# Changing an antibody against a Paenibacillus transcriptional repressor

The target is a transcriptional repressor from Paenibacillus, possibly a single domain of it. The site is a patch of helices and loops, mostly near its N-terminus.

Target sequence: MTNYDLNAALQKLEQQNIHLSPQRMAVLEYLYSAEGYRGVDDILKSLVPRYRTLNASTVYNHLRVFRRLGMVKEVTIGGSARRYEAAS

Starting antibody Fv: VH: EVQLVESGGGLVQPGGSLRLSCAASGFTISSYYIHWVRQAPGKGLEWVAYINPKDGDTSYADSVKGRFTISADTSKNTAYLQMNSLRAEDTAVYYCARDNPSLFKSLTLAYWGQGTLVTVSS VL: DIQMTQSPSSLSASVGDRVTITCRASQSILFLLAWYQQKPGKAPKLLIYSASKLASGVPSRFSGSGSGTDFTLTISSLQPEDFATYYCQQLYSYTGTFGQGTKVEIK

Numbering runs sequentially along each chain rather than following an antibody scheme. Nothing here is measured, and every structure and effect is a prediction. Each trial is compared with the reference, the best design up to that point.

## Heavy-chain Y50->Q / light-chain L30->E

Q: What happens with glutamine in CDR-H2 and glutamate in CDR-L1?

A: The pair is predicted to be strongly deleterious. In the reference, heavy-chain Y50 rests against target P22, and light-chain L30 against target L6 and N7. The variant has no reliable pose, so its contacts are unknown, but polar side chains may cover proline and leucine poorly.

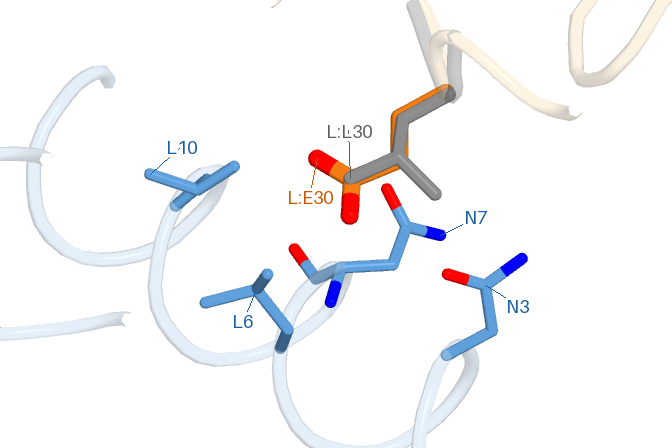
Light-chain L30->E overlaid on the reference pose near target L6, N7 and L10, with the old side chain gray, the new one orange and target residues blue. Only one of the repeated predictions is pictured each time, with dashes for its possible hydrogen bonds; the text counts only contacts that most of the models share.

## Heavy-chain Y50->G / heavy-chain F104->K / light-chain L30->V

Q: How do glycine, lysine and valine fare at these positions?

A: By the model, the variant is far less likely to bind, and its placement is uncertain. Heavy-chain F104 in CDR-H3 sits among target L13, E14, I18 and L20. Lysine would bring a charge into this largely nonpolar pocket, while glycine removes the ring beside target P22. Either could be costly.

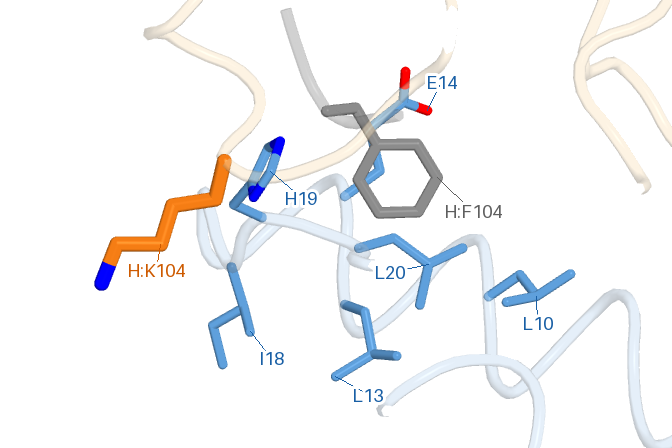
Heavy-chain F104->K overlaid on the reference pose, among target L13, E14, I18 and L20.

## Heavy-chain G56->R / light-chain S50->G

Q: What if CDR-H2 gives up a glycine and CDR-L2 acquires one?

A: This is computed to be highly unfavorable, with no dependable pose. Light-chain S50 hydrogen-bonds to target E14, and glycine has no hydroxyl to offer. Heavy-chain G56 only grazes target T53, though arginine there might alter the loop's shape.

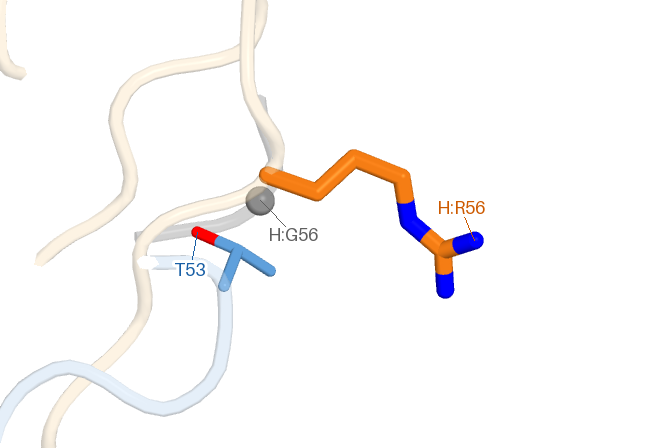
Heavy-chain G56->R beside target T53.

## Light-chain L30->K / F31->G

Q: What do lysine and glycine do side by side in CDR-L1?

A: They make the antibody much less likely to bind, by the model. Light-chain L30 and F31 lie along a target helix, together covering L6, N7, L10, Q11 and E14. No clear pose emerges after the changes, plausibly because that hydrophobic cover is lost.

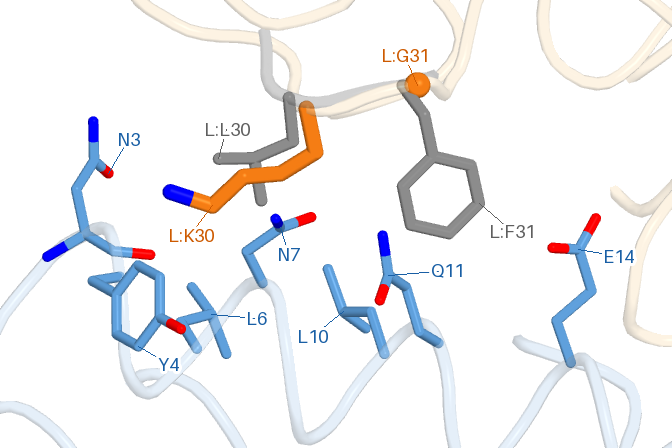
Light-chain L30->K / F31->G overlaid on the reference pose, along target L6, N7, L10, Q11 and E14.

## Heavy-chain G56->L / light-chain F31->E

Q: What follows from leucine in CDR-H2 with glutamate in CDR-L1?

A: A strongly deleterious effect is predicted, and the complex cannot be placed reliably. Glutamate at light-chain 31 would replace a ring against target L10 with a negative charge near target E14. Repulsion is plausible, although the heavy-chain leucine may also contribute.

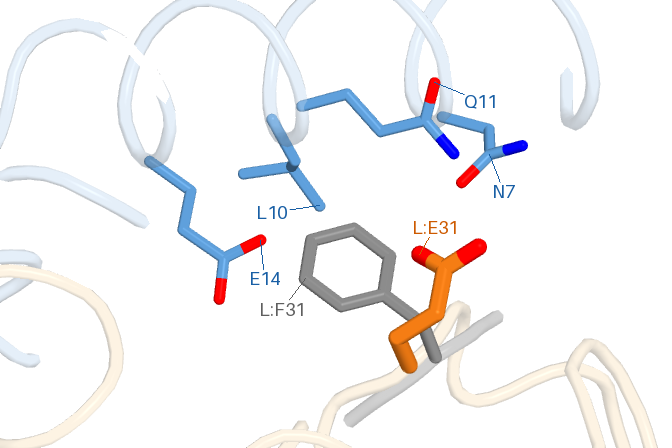
Light-chain F31->E overlaid on the reference pose, facing target L10, Q11 and E14.

## Heavy-chain D99->T / light-chain F31->M

Q: How does threonine in CDR-H3 combine with methionine in CDR-L1?

A: The combination is computed to be very unfavorable and yields no trustworthy pose. Methionine is nonpolar but lacks the flat face that light-chain F31 presents to the target helix. Heavy-chain D99 only brushes target H19 here, yet it might help organize CDR-H3.

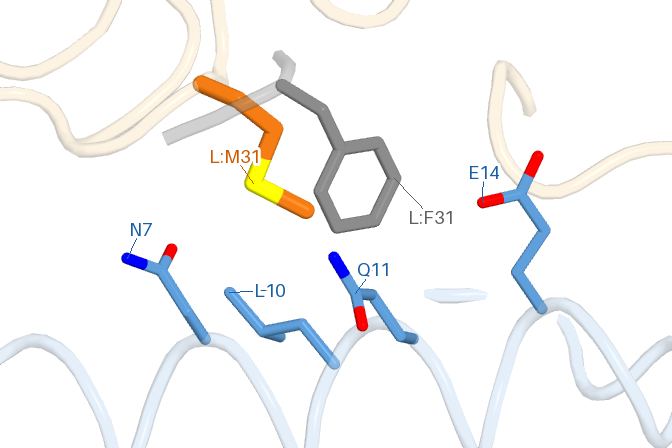
Light-chain F31->M near target N7, L10, Q11 and E14.

## Heavy-chain Y50->I / light-chain Y92->N / light-chain Y94->Q

Q: What if three tyrosines give way to smaller side chains?

A: Binding becomes far less likely, by the model, and the pose is unresolved. In CDR-L3, light-chain Y92 touches target M25 and hydrogen-bonds to target E29, while light-chain Y94 leans on target R50. Their rings go along with the one on target P22, so the cost cannot be apportioned.

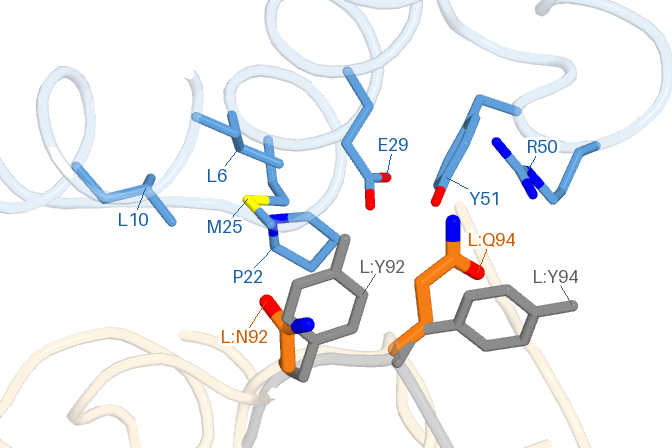
Light-chain Y92->N / Y94->Q overlaid on the reference pose, near target M25, E29 and R50.

## Heavy-chain K105->R / heavy-chain S106->A / light-chain Y94->S

Q: What comes of arginine and alanine in CDR-H3 with serine in CDR-L3?

A: The set is predicted to be beneficial and becomes the reference. Heavy-chain R105 keeps lysine's contacts with target L20 and M25 and adds hydrogen bonds to the backbone of target L20 and S21. Heavy-chain A106, like serine, touches target H19 and bonds backbone to backbone with target L20. Light-chain S94 swaps packing against target R50 for a hydrogen bond. Arginine's extra hydrogen-bond donors may explain the gain, but no change is tested alone.

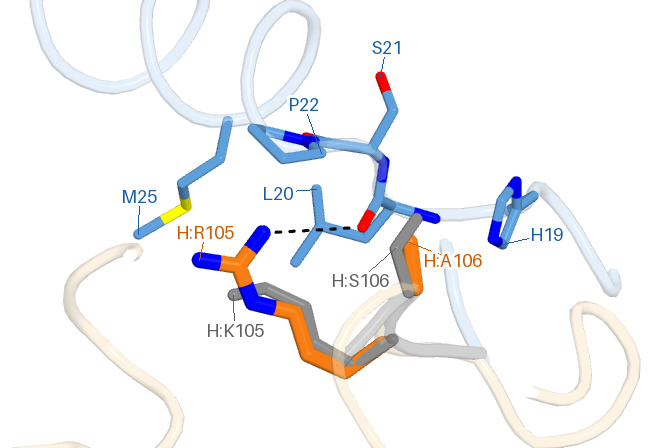
Heavy-chain K105->R / S106->A beside target H19, L20, S21 and M25.

## Heavy-chain Y33->R / A106->M

Q: What is the effect of arginine in CDR-H1 and methionine in CDR-H3?

A: It is computed to be strongly unfavorable, leaving no credible pose. Heavy-chain Y33 lies against target P22, where a ring may fit better than a charged chain. Heavy-chain A106 sits close to the target backbone, which methionine could crowd.

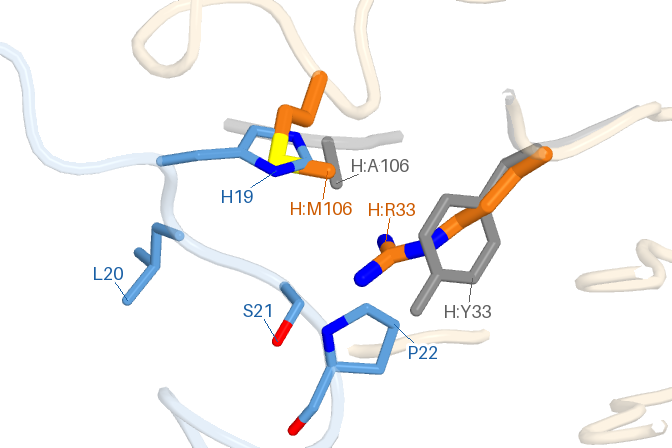
Heavy-chain Y33->R / A106->M overlaid on the reference pose, around target H19, L20, S21 and P22.

## Heavy-chain D55->Y / R105->F / L107->M

Q: How do tyrosine, phenylalanine and methionine fare across CDR-H2 and CDR-H3?

A: The model finds this variant much less likely to bind and cannot settle its position. Phenylalanine cannot reproduce the side-chain hydrogen bonds from heavy-chain R105 to target L20 and S21, a likely cost. Heavy-chain L107, against target P22, and the peripheral heavy-chain D55 may matter too.

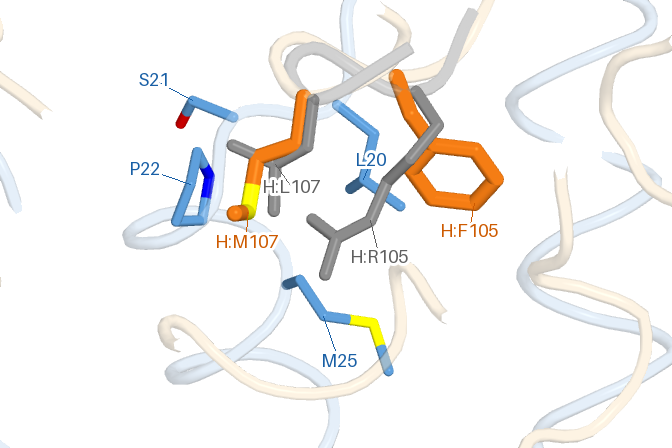
Heavy-chain R105->F / L107->M near target L20, S21, P22 and M25.

## Heavy-chain S31->D / F104->L

Q: What happens with aspartate in CDR-H1 and leucine in CDR-H3?

A: The pair is computed to be favorable, and both changes carry forward. Heavy-chain 31 has no lasting target contact before or after. Heavy-chain L104 gives up target L10 but keeps L13, E14 and L20, including the backbone bond.

Elsewhere, heavy-chain D99 and the backbone of heavy-chain L103 gain hydrogen bonds to target H19, and heavy-chain D57 meets target Q23. Heavy-chain R105 and A106 lose their packing against target L20 and H19, respectively. Leucine may let the loop settle differently, though an indirect effect of the aspartate remains possible.

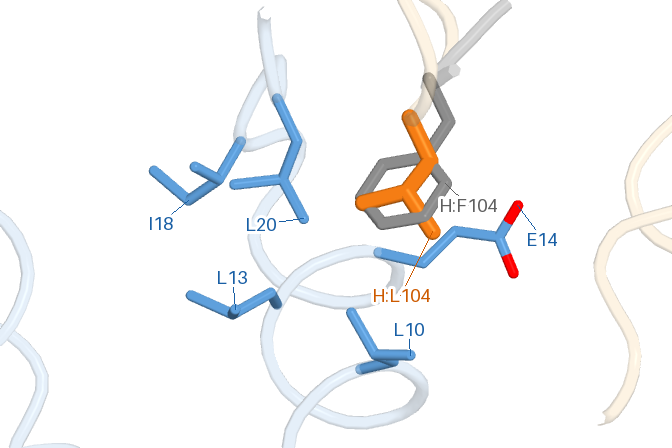
Heavy-chain F104->L among target L10, L13, E14, I18 and L20.

## Heavy-chain D55->S / L104->E

Q: What if CDR-H2 sheds a negative charge and CDR-H3 takes one on?

A: The outcome is predicted to be severely deleterious, without a reliable pose. Heavy-chain D55 only skims target Q23 and T53, so suspicion falls on the glutamate. It would place a charge between target L13 and L20, next to the acidic E14.

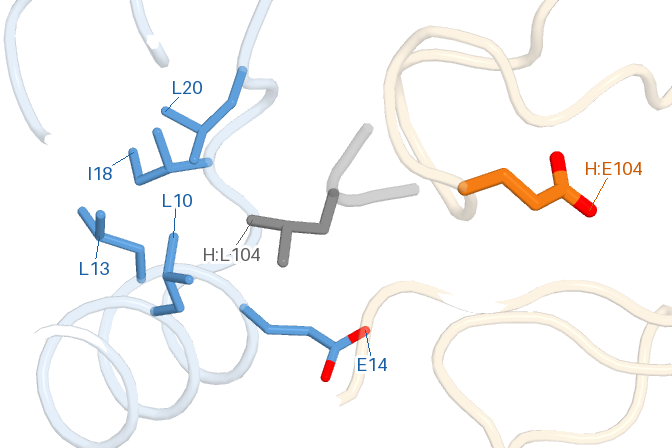
Heavy-chain L104->E overlaid on the reference pose, among target L13, E14 and L20.

## Heavy-chain L104->V / light-chain S50->I

Q: How do two beta-branched side chains fare here?

A: The variant is far less likely to bind, by the model. Heavy-chain V104 keeps the backbone bond to target L20 but no longer reaches target L13. Light-chain I50 touches target E14 without serine's hydrogen bond, and light-chain K53 stops packing there. Heavy-chain P101 and L103 also lose contacts with target H19. An underfilled pocket and a poorly partnered glutamate are both plausible causes.

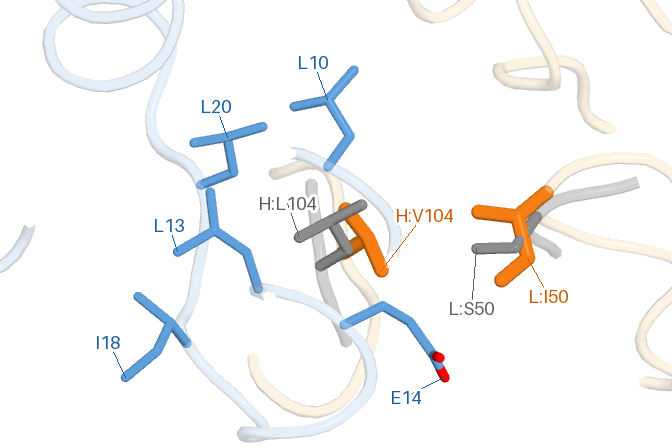
Heavy-chain L104->V / light-chain S50->I near target L13, E14 and L20.

## Heavy-chain D99->T / light-chain L32->R

Q: What does threonine in CDR-H3 do alongside arginine in CDR-L1?

A: Together they are computed to be highly unfavorable, and the pose is uncertain. Heavy-chain D99 now hydrogen-bonds to target H19, which threonine may not manage. Light-chain L32 lightly touches target L10 and M25, nonpolar neighbors that probably suit arginine poorly.

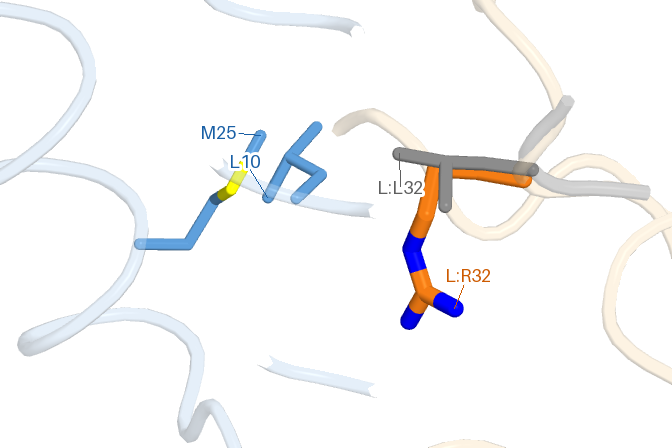
Light-chain L32->R overlaid on the reference pose, near target L10 and M25.

## Heavy-chain R105->S / light-chain Y92->D

Q: What follows from shorter side chains in CDR-H3 and CDR-L3?

A: The prediction is strongly deleterious, with no well-defined complex. Serine probably cannot reach the target backbone as heavy-chain R105 does. Aspartate at light-chain 92 would face target E29 with a like charge, and both changes remove side chains that cover target M25.

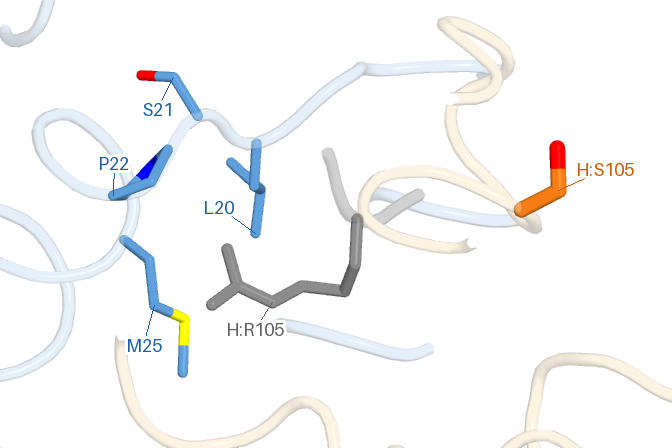
Heavy-chain R105->S overlaid on the reference pose, beside target L20, S21 and M25.

## Heavy-chain L104->F / light-chain L30->V / light-chain S94->T

Q: What if phenylalanine returns, accompanied by valine and threonine?

A: This is computed to be unfavorable. Heavy-chain F104 adds contact with target I18, light-chain V30 shifts from target L6 to L10 while keeping N7, and light-chain 94 is marginal as either serine or threonine. Some packing returns around target E14, H19 and L20, but heavy-chain D99 loses its bond to target H19, and heavy-chain Y33 and D57 leave target S21 and Q23. Those losses may outweigh the gains.

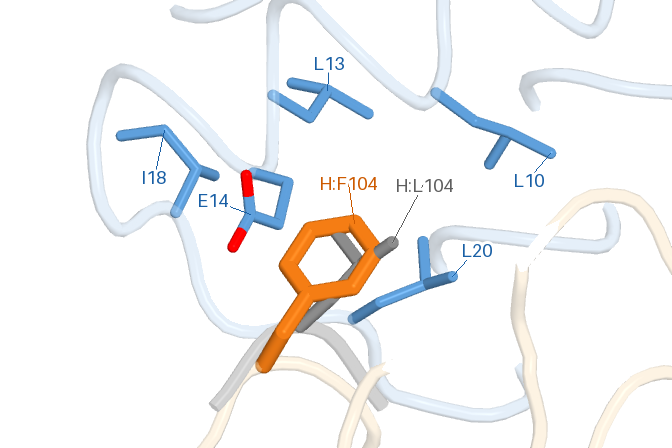
Heavy-chain L104->F among target L13, E14, I18 and L20.

## Heavy-chain D55->S / G56->Q / L103->Y

Q: What do serine and glutamine in CDR-H2 do with tyrosine in CDR-H3?

A: They are predicted to be about neutral, so the reference stays. Heavy-chain S55 gains a backbone hydrogen bond with target T53, which heavy-chain Q56, like glycine, only grazes. Heavy-chain Y103 keeps the backbone bond to target H19, and heavy-chain R105 regains packing against target L20. The contacts do not explain why these additions bring no benefit.

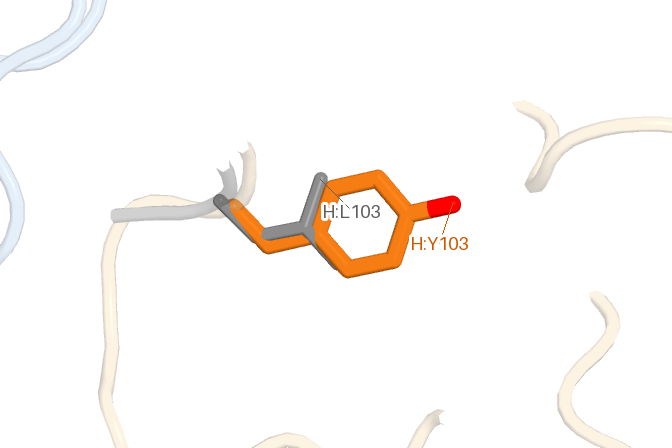
Heavy-chain L103->Y, with no target residue near enough to draw.

## What this target wants from a binder

The best design overall carries heavy-chain S31->D / F104->L / K105->R / S106->A and light-chain Y94->S. By the model, it is far more likely to bind than the start, and its interface is confidently predicted.

Final design: VH: EVQLVESGGGLVQPGGSLRLSCAASGFTISDYYIHWVRQAPGKGLEWVAYINPKDGDTSYADSVKGRFTISADTSKNTAYLQMNSLRAEDTAVYYCARDNPSLLRALTLAYWGQGTLVTVSS VL: DIQMTQSPSSLSASVGDRVTITCRASQSILFLLAWYQQKPGKAPKLLIYSASKLASGVPSRFSGSGSGTDFTLTISSLQPEDFATYYCQQLYSSTGTFGQGTKVEIK

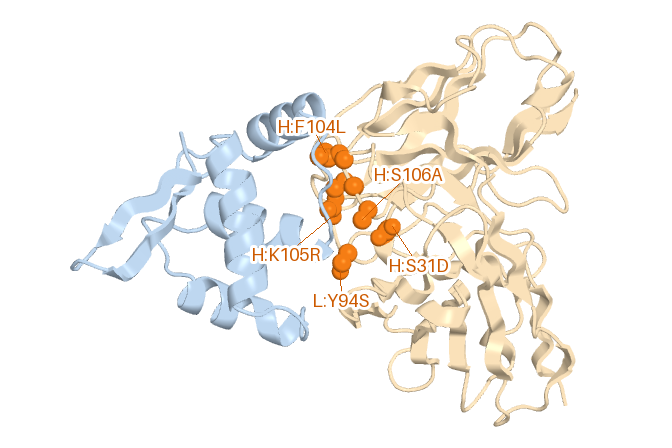
The whole final complex, with the target pale blue, the antibody pale orange and side chains that differ from the start as orange spheres.

Because the changes come in groups, preferences at single positions are inferences. The predictions favor a CDR-H3 that pairs its backbone with target L20 through heavy-chain 104 and 106. They point to leucine at heavy-chain 104 for the pocket by target L13 and L20, arginine at 105 for the target backbone, a small residue at 106, and aspartate at 99 for target H19.

Around this core, they favor heavy-chain Y33 and Y50 on target P22, hydrophobic light-chain L30 and F31 along the N-terminal helix, light-chain S50 and K53 as hydrogen-bond and salt-bridge partners for target E14, and light-chain Y92 across target M25 and E29. Heavy-chain 55, 56 and 103 appear to allow some variety. The predictions argue against a charge or a shorter side chain at heavy-chain 104, charges at light-chain 30 to 32, and removing the rings that cover target L10, P22 and M25.